# Design review: a minibinder for a YbaB/EbfC DNA-binding family protein

Target, a YbaB/EbfC family protein: MDLNAAQQAFEANYQQDPRDGLTVTASTGDGELRVEVRHLDADGETRGFTVVAQPTEGEDKSAEDVGRDVAEVVERELAYGQLPARGEDGEYRRIVV

Starting binder, 68 residues: GRFLVFSYRGRLIRIEVYPWRDRRGRRRLYAREYVYRPNGNYTYYTYYFFEPLSEEEVLERVLRRIFR

Predicted structure:
Amino acid sequence: MDLNAAQQAFEANYQQDPRDGLTVTASTGDGELRVEVRHLDADGETRGFTVVAQPTEGEDKSAEDVGRDVAEVVERELAYGQLPARGEDGEYRRIVV
Amino acid sequence: GRFLVFSYRGRLIRIEVYPWRDRRGRRRLYAREYVYRPNGNYTYYTYYFFEPLSEEEVLERVLRRIFR
Repeated sequence: MDLNAAQQAFEANYQQDPRDGLTVTASTGDGELRVEVRHLDADGETRGFTVVAQPTEGEDKSAEDVGRDVAEVVERELAYGQLPARGEDGEYRRIVV
Repeated sequence: GRFLVFSYRGRLIRIEVYPWRDRRGRRRLYAREYVYRPNGNYTYYTYYFFEPLSEEEVLERVLRRIFR
């Protein structure tokens, strides 16, 4: 699967959330599409999550399907409102598609 | 079927499987993998599946990602 095409499909499908301090950054590398969602809240705390899509053996998804599915998951997680805090190790919550 | 608990590399792992509906209204499954540290704290990972998988197939997919 062409991960750059999957990123383009994500960007075409993701409806930008207007929340102040929110950033949504898509990238590819290490065999995966990665979308980092970060929110700097009013008290200076950065919260967020990371959605990844990594092709596995036996999966036959188009780049368009992957990008669309990732966008749906990002939007679903944002709809909960407040984003999760980082863990004690400083890592953001990881969501796999 | 709805959850699995085991030890791996000194950590206790719990996998739970839940229903969800995607944007088109299709019934699908998601999984949550909890990884407990020796001090009792935990982290978790969420897996969304857009394929019409059974609970057993979801568990197999998650286990393959853990053990790879």

The site centres on two target elements: a strand around Arg94 to Val96, and a helix face running from Asp69 to Tyr80. The binder's fourth strand pairs with the target strand through backbone hydrogen bonds, while binder side chains reach the helix and the loops carrying Gln54, Glu59 and Glu88.

All structures here, and every gain, loss or tie, are computed estimates rather than measurements. Each variant is made from and compared with the current lead, initially the starting binder.

## The target helix and the Glu88 loop

The first variant changes binder tryptophan 20 to lysine and tyrosine 47 to methionine. The original rings rest against target Arg76 and Val96, respectively. It comes out far behind in the prediction. No reliable binding arrangement emerges, and this variant alone cannot assign the loss to either edit.

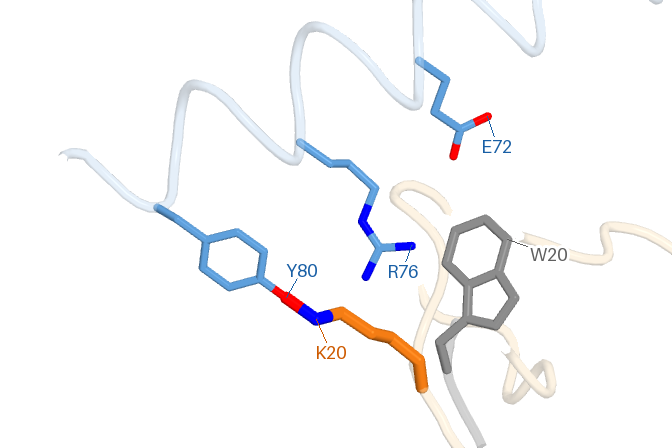
Tryptophan 20 to lysine, with the old side chain gray, the new one orange, and target Glu72, Arg76 and Tyr80 blue. In every panel, a dashed line is a polar contact in that particular model; the text goes by what most predictions agree on, which may be fewer bonds.

Changing asparagine 41 to threonine replaces a binder side chain that hydrogen-bonds to target Glu88. The edit is predicted to be neutral and is not kept. Threonine lies against Glu88 without that bond, suggesting that the bond is dispensable.

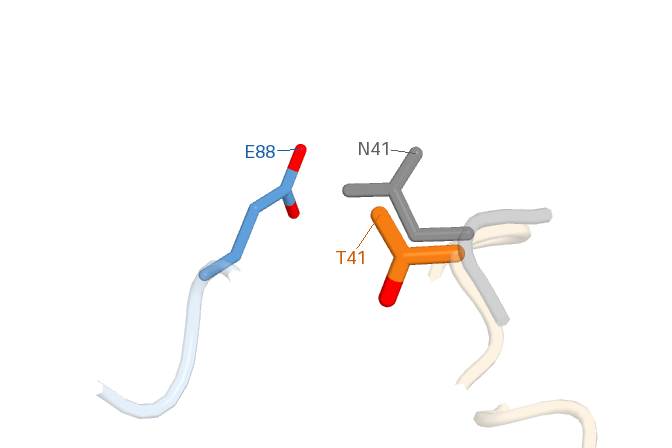
Asparagine 41 to threonine, beside target Glu88.

In a binder loop, arginine 23 to phenylalanine alters a residue that forms a salt bridge with target Glu75 and meets Glu72 through packing and a backbone hydrogen bond. The prediction is strongly deleterious. The binder can no longer be placed with confidence, plausibly because an uncharged ring is a poor partner for this acidic patch.

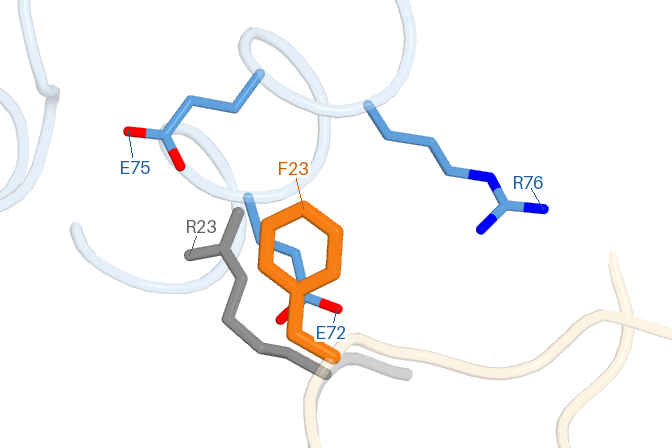
Arginine 23 to phenylalanine, with target Glu72, Glu75 and Arg76.

## Along the target strand

Binder tyrosine 47 to alanine is paired with arginine 68 to valine. The tyrosine covers target Val96, and the arginine hydrogen-bonds to target Gln54. This variant comes out behind in the prediction. Ala47 only grazes Val96, and Val68 has no lasting partner. Binder Tyr45 gains contact with Val96, while Thr46 loses its packing against target Ile95. Reduced burial or the missing hydrogen bond could be responsible.

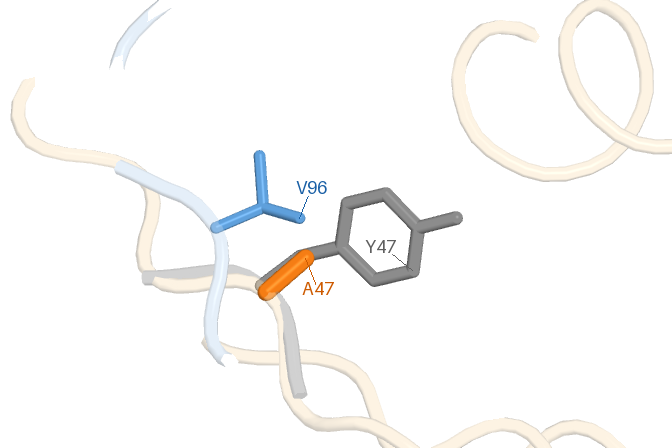
Tyrosine 47 to alanine, beside target Val96.

The next variant takes binder tyrosine 44 to glutamate and tyrosine 45 to glutamate, replacing rings that lie against target Arg93 and Arg94. It finishes level in the prediction, so the current lead stays. Each glutamate forms a salt bridge with the corresponding arginine, and binder Thr46 and Tyr48 gain hydrogen bonds to target Arg93 and Arg76. The new ion pairs may do little more than repay the cost of shedding water.

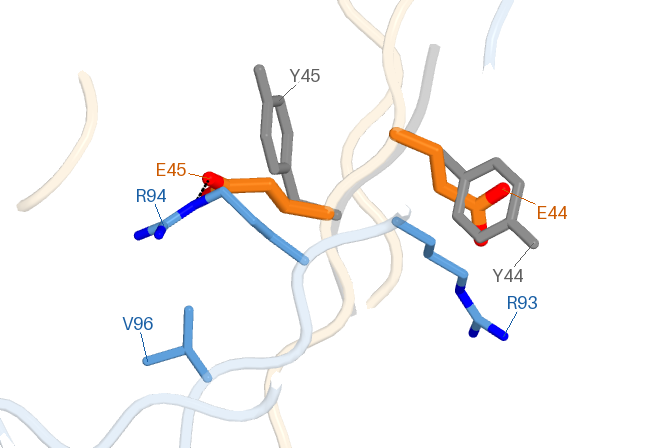
Tyrosines 44 and 45 to glutamate, with target Arg93, Arg94 and Val96.

## The helix face from Asp69 to Arg76

Binder phenylalanine 50 to lysine comes with arginine 61 to histidine. Phe50 nestles among target Asp69, Glu72, Val73 and Val97, while Arg61 forms a salt bridge with target Glu59. Together the edits are predicted to be strongly deleterious. The modelled complex becomes uncertain. Lysine probably suits the two valines poorly, though losing the salt bridge may also matter.

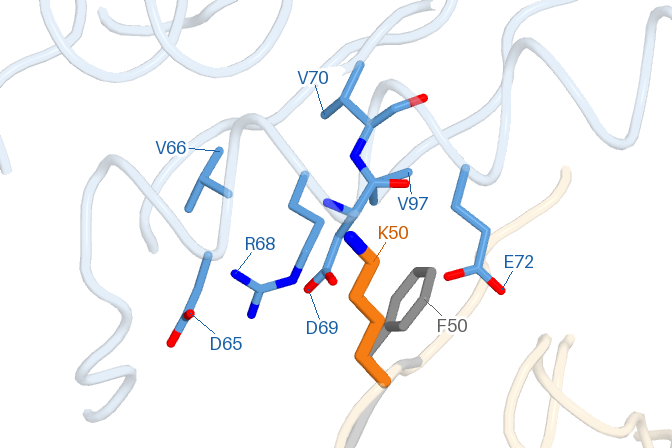
Phenylalanine 50 to lysine, overlaid on the earlier design's pose, with target Asp65, Val66, Arg68, Asp69, Val70, Glu72 and Val97.

Aspartate 22 to asparagine changes a binder residue whose negative charge sits near target Glu72. The predicted effect is neutral, and the current lead is unchanged. Asn22 just brushes Glu72, and binder Asn41 gains packing against target Glu88. Any repulsion removed seems to have been mild.

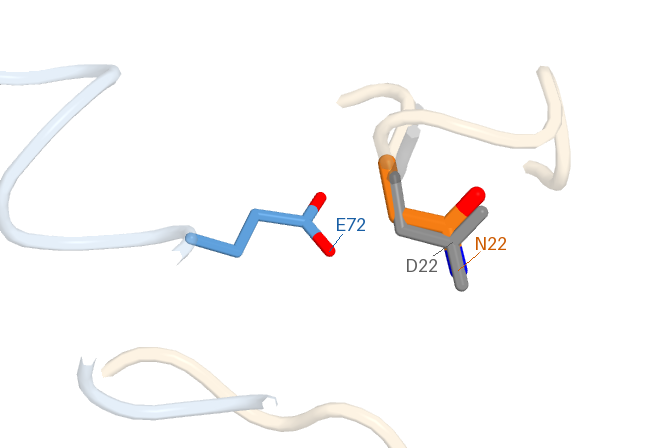
Aspartate 22 to asparagine, near target Glu72.

Another variant combines binder tryptophan 20 to tyrosine with phenylalanine 50 to aspartate, replacing the rings against target Arg76 and the patch around Val73. It falls far behind in the prediction, with no dependable placement of the binder. Aspartate would likely be repelled by target Asp69 and Glu72, but its effect cannot be separated from that of the smaller ring at position 20.

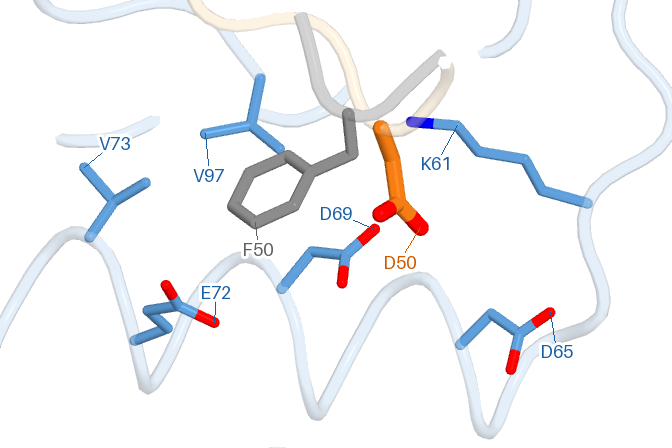
Phenylalanine 50 to aspartate, overlaid on the earlier design's pose, with target Lys61, Asp65, Asp69, Glu72, Val73 and Val97.

Binder tryptophan 20 to lysine now appears alone, removing the ring that lies on target Arg76. The edit is predicted to be strongly deleterious. Again no trustworthy complex forms, so this edit suffices for a loss like that in the first variant. A broad aromatic face can stack against arginine, whereas lysine probably offers little packing and an unwelcome positive charge.

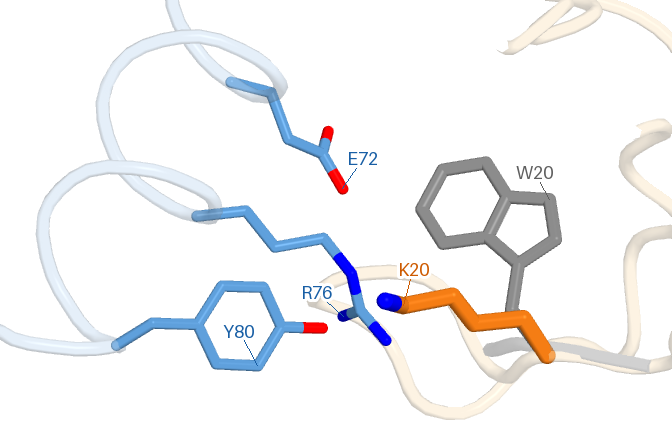
Tryptophan 20 to lysine, overlaid on the earlier design's pose, with target Glu72, Arg76 and Tyr80.

## Both faces of the binder's fourth strand

Tyrosine 48 to glutamine alters a binder residue spanning both target elements. It touches Val73, Arg76 and Ile95, hydrogen-bonds to Glu77, and pairs its backbone with Val96. The variant comes out behind in the prediction. Glutamine keeps the backbone bond and the contacts with Val73 and Ile95 but loses Arg76 and Glu77. Binder Asn41 also loses its bond to target Glu88. A flexible amide probably fills this space less well than a ring.

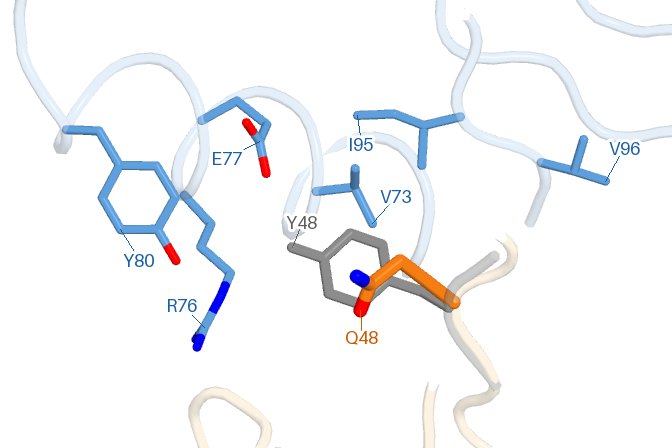
Tyrosine 48 to glutamine, with target Val73, Arg76, Glu77, Tyr80, Ile95 and Val96.

Binder tyrosine 44 to tryptophan enlarges the ring resting on target Arg93. The prediction shows little change, and the edit is not retained. Tryptophan makes the same contact, while binder Arg24 no longer sits close to the like-charged target Arg68. Extra ring area appears to add little here.

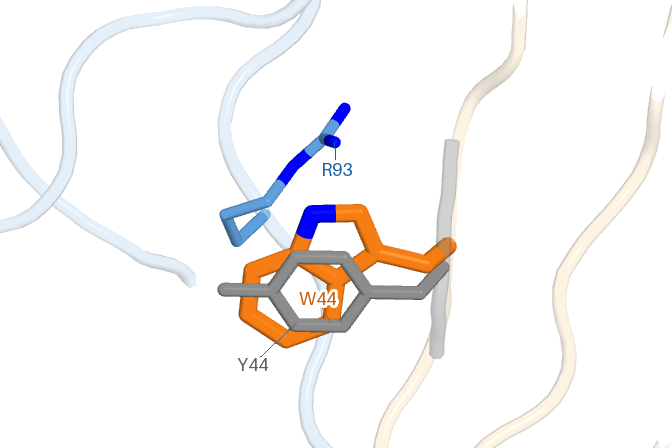
Tyrosine 44 to tryptophan, beside target Arg93.

With tyrosine 48 to phenylalanine, the binder loses the hydroxyl that bonds to target Glu77. This is predicted to be neutral, leaving the current lead in place. Phenylalanine preserves the packing against target Val73, Arg76 and Ile95, along with the backbone bond. Taken with the glutamine result, this suggests that the ring matters more than its hydroxyl.

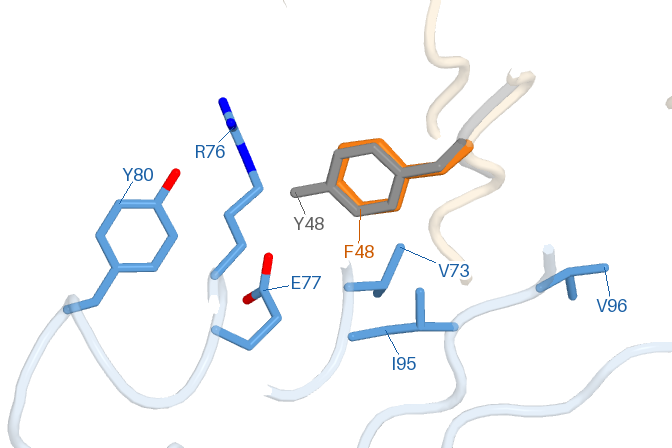
Tyrosine 48 to phenylalanine, with target Val73, Arg76, Glu77, Tyr80, Ile95 and Val96.

On the strand's other face, binder tyrosine 45 to valine shrinks a side chain lying against target Arg94. The variant comes out ahead in the prediction and becomes the current lead. Valine touches the same arginine, so the contacts do not explain the gain. Its preference for strand conformations may steady the pairing.

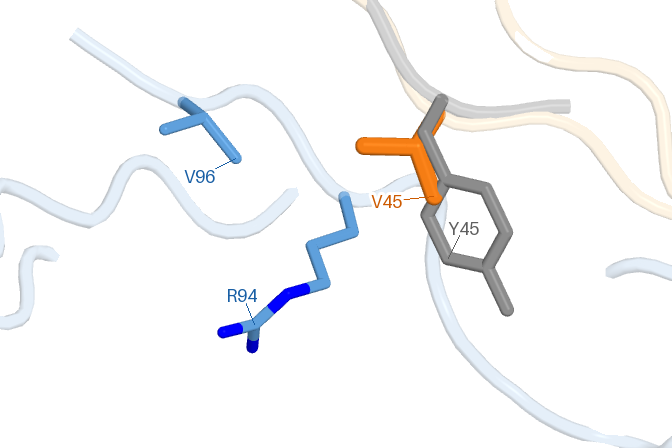
Tyrosine 45 to valine, with target Arg94 and Val96.

## Around target Glu72

With Val45 carried forward, phenylalanine 50 to asparagine replaces the binder ring among target Asp69, Glu72, Val73 and Val97. The prediction puts this variant far behind. Asparagine hydrogen-bonds to both acidic residues but loses both valines. New packing of binder Trp20 on target Glu72 and binder Tyr48 on target Glu77 does not compensate. Lost nonpolar burial is the likely cause, consistent with the lysine and aspartate variants.

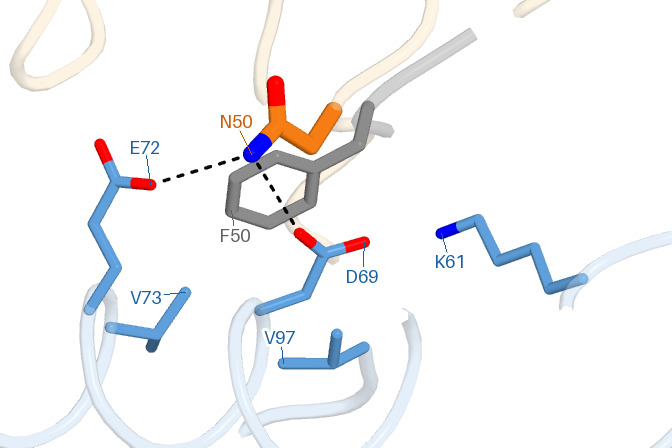
Phenylalanine 50 to asparagine, with target Lys61, Asp69, Glu72, Val73 and Val97.

Binder aspartate 22 to asparagine returns alongside arginine 32 to asparagine. Asp22 sits near target Glu72, while Arg32, on the third strand, has no persistent target contact. The pair is predicted to be beneficial, and both edits join the current lead. Asn22 only skims Glu72, and Asn32 also lacks a stable partner. Relief of repulsion may contribute, but that edit alone was neutral on the starting binder and position 32 is not tested separately, so neither can take the credit.

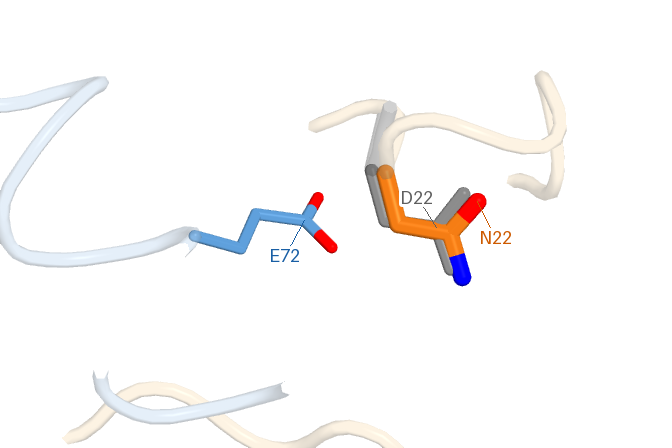
Aspartate 22 to asparagine, beside target Glu72.

Binder arginine 23 to tyrosine replaces the residue that contacts target Glu72 and pairs its charge with Glu75. It is predicted to be strongly deleterious. Tyrosine keeps the Glu72 contacts and adds packing and a hydrogen bond with target Arg68, but the salt bridge is gone. As with phenylalanine, the missing positive charge is a likely explanation.

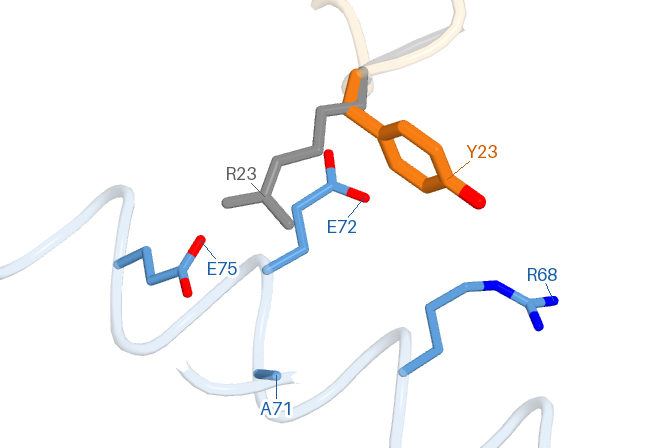
Arginine 23 to tyrosine, with target Arg68, Ala71, Glu72 and Glu75.

## The interface as a whole

The best design carries tyrosine 45 to valine, aspartate 22 to asparagine and arginine 32 to asparagine. It comes out far ahead of the starting binder in the prediction, with a confidently modelled interface.

Final binder: GRFLVFSYRGRLIRIEVYPWRNRRGRRRLYANEYVYRPNGNYTYVTYYFFEPLSEEEVLERVLRRIFR

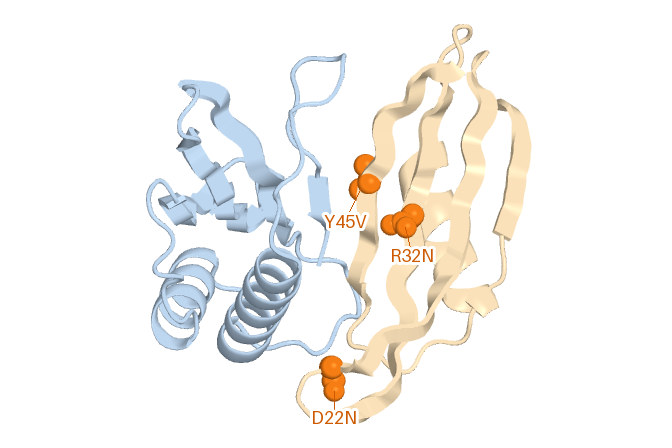
The final complex, with the target pale blue, the binder pale orange, and side chains that differ from the start as orange spheres.

The predictions favor a binder strand that pairs with target Arg94 and Val96 through the backbone at positions 46 and 48, together with aromatic side chains against the target helix. These are Trp20 on target Arg76, tyrosine or phenylalanine at 48 across target Val73, Arg76 and Ile95, and Phe50 against target Val73 and Val97. They also favor arginine at binder position 23, opposite target Glu75.

Elsewhere on the binder, they prefer valine at 45 and asparagines at 22 and 32 together, while positions 41 and 44 tolerate the substitutions tried. They argue against lysine at 20, aromatic rings at 23, glutamine at 48, polar or charged residues at 50, and trimming binder Tyr47 and Arg68 together. On this target, added hydrogen bonds are not expected to make up for a lost aromatic anchor.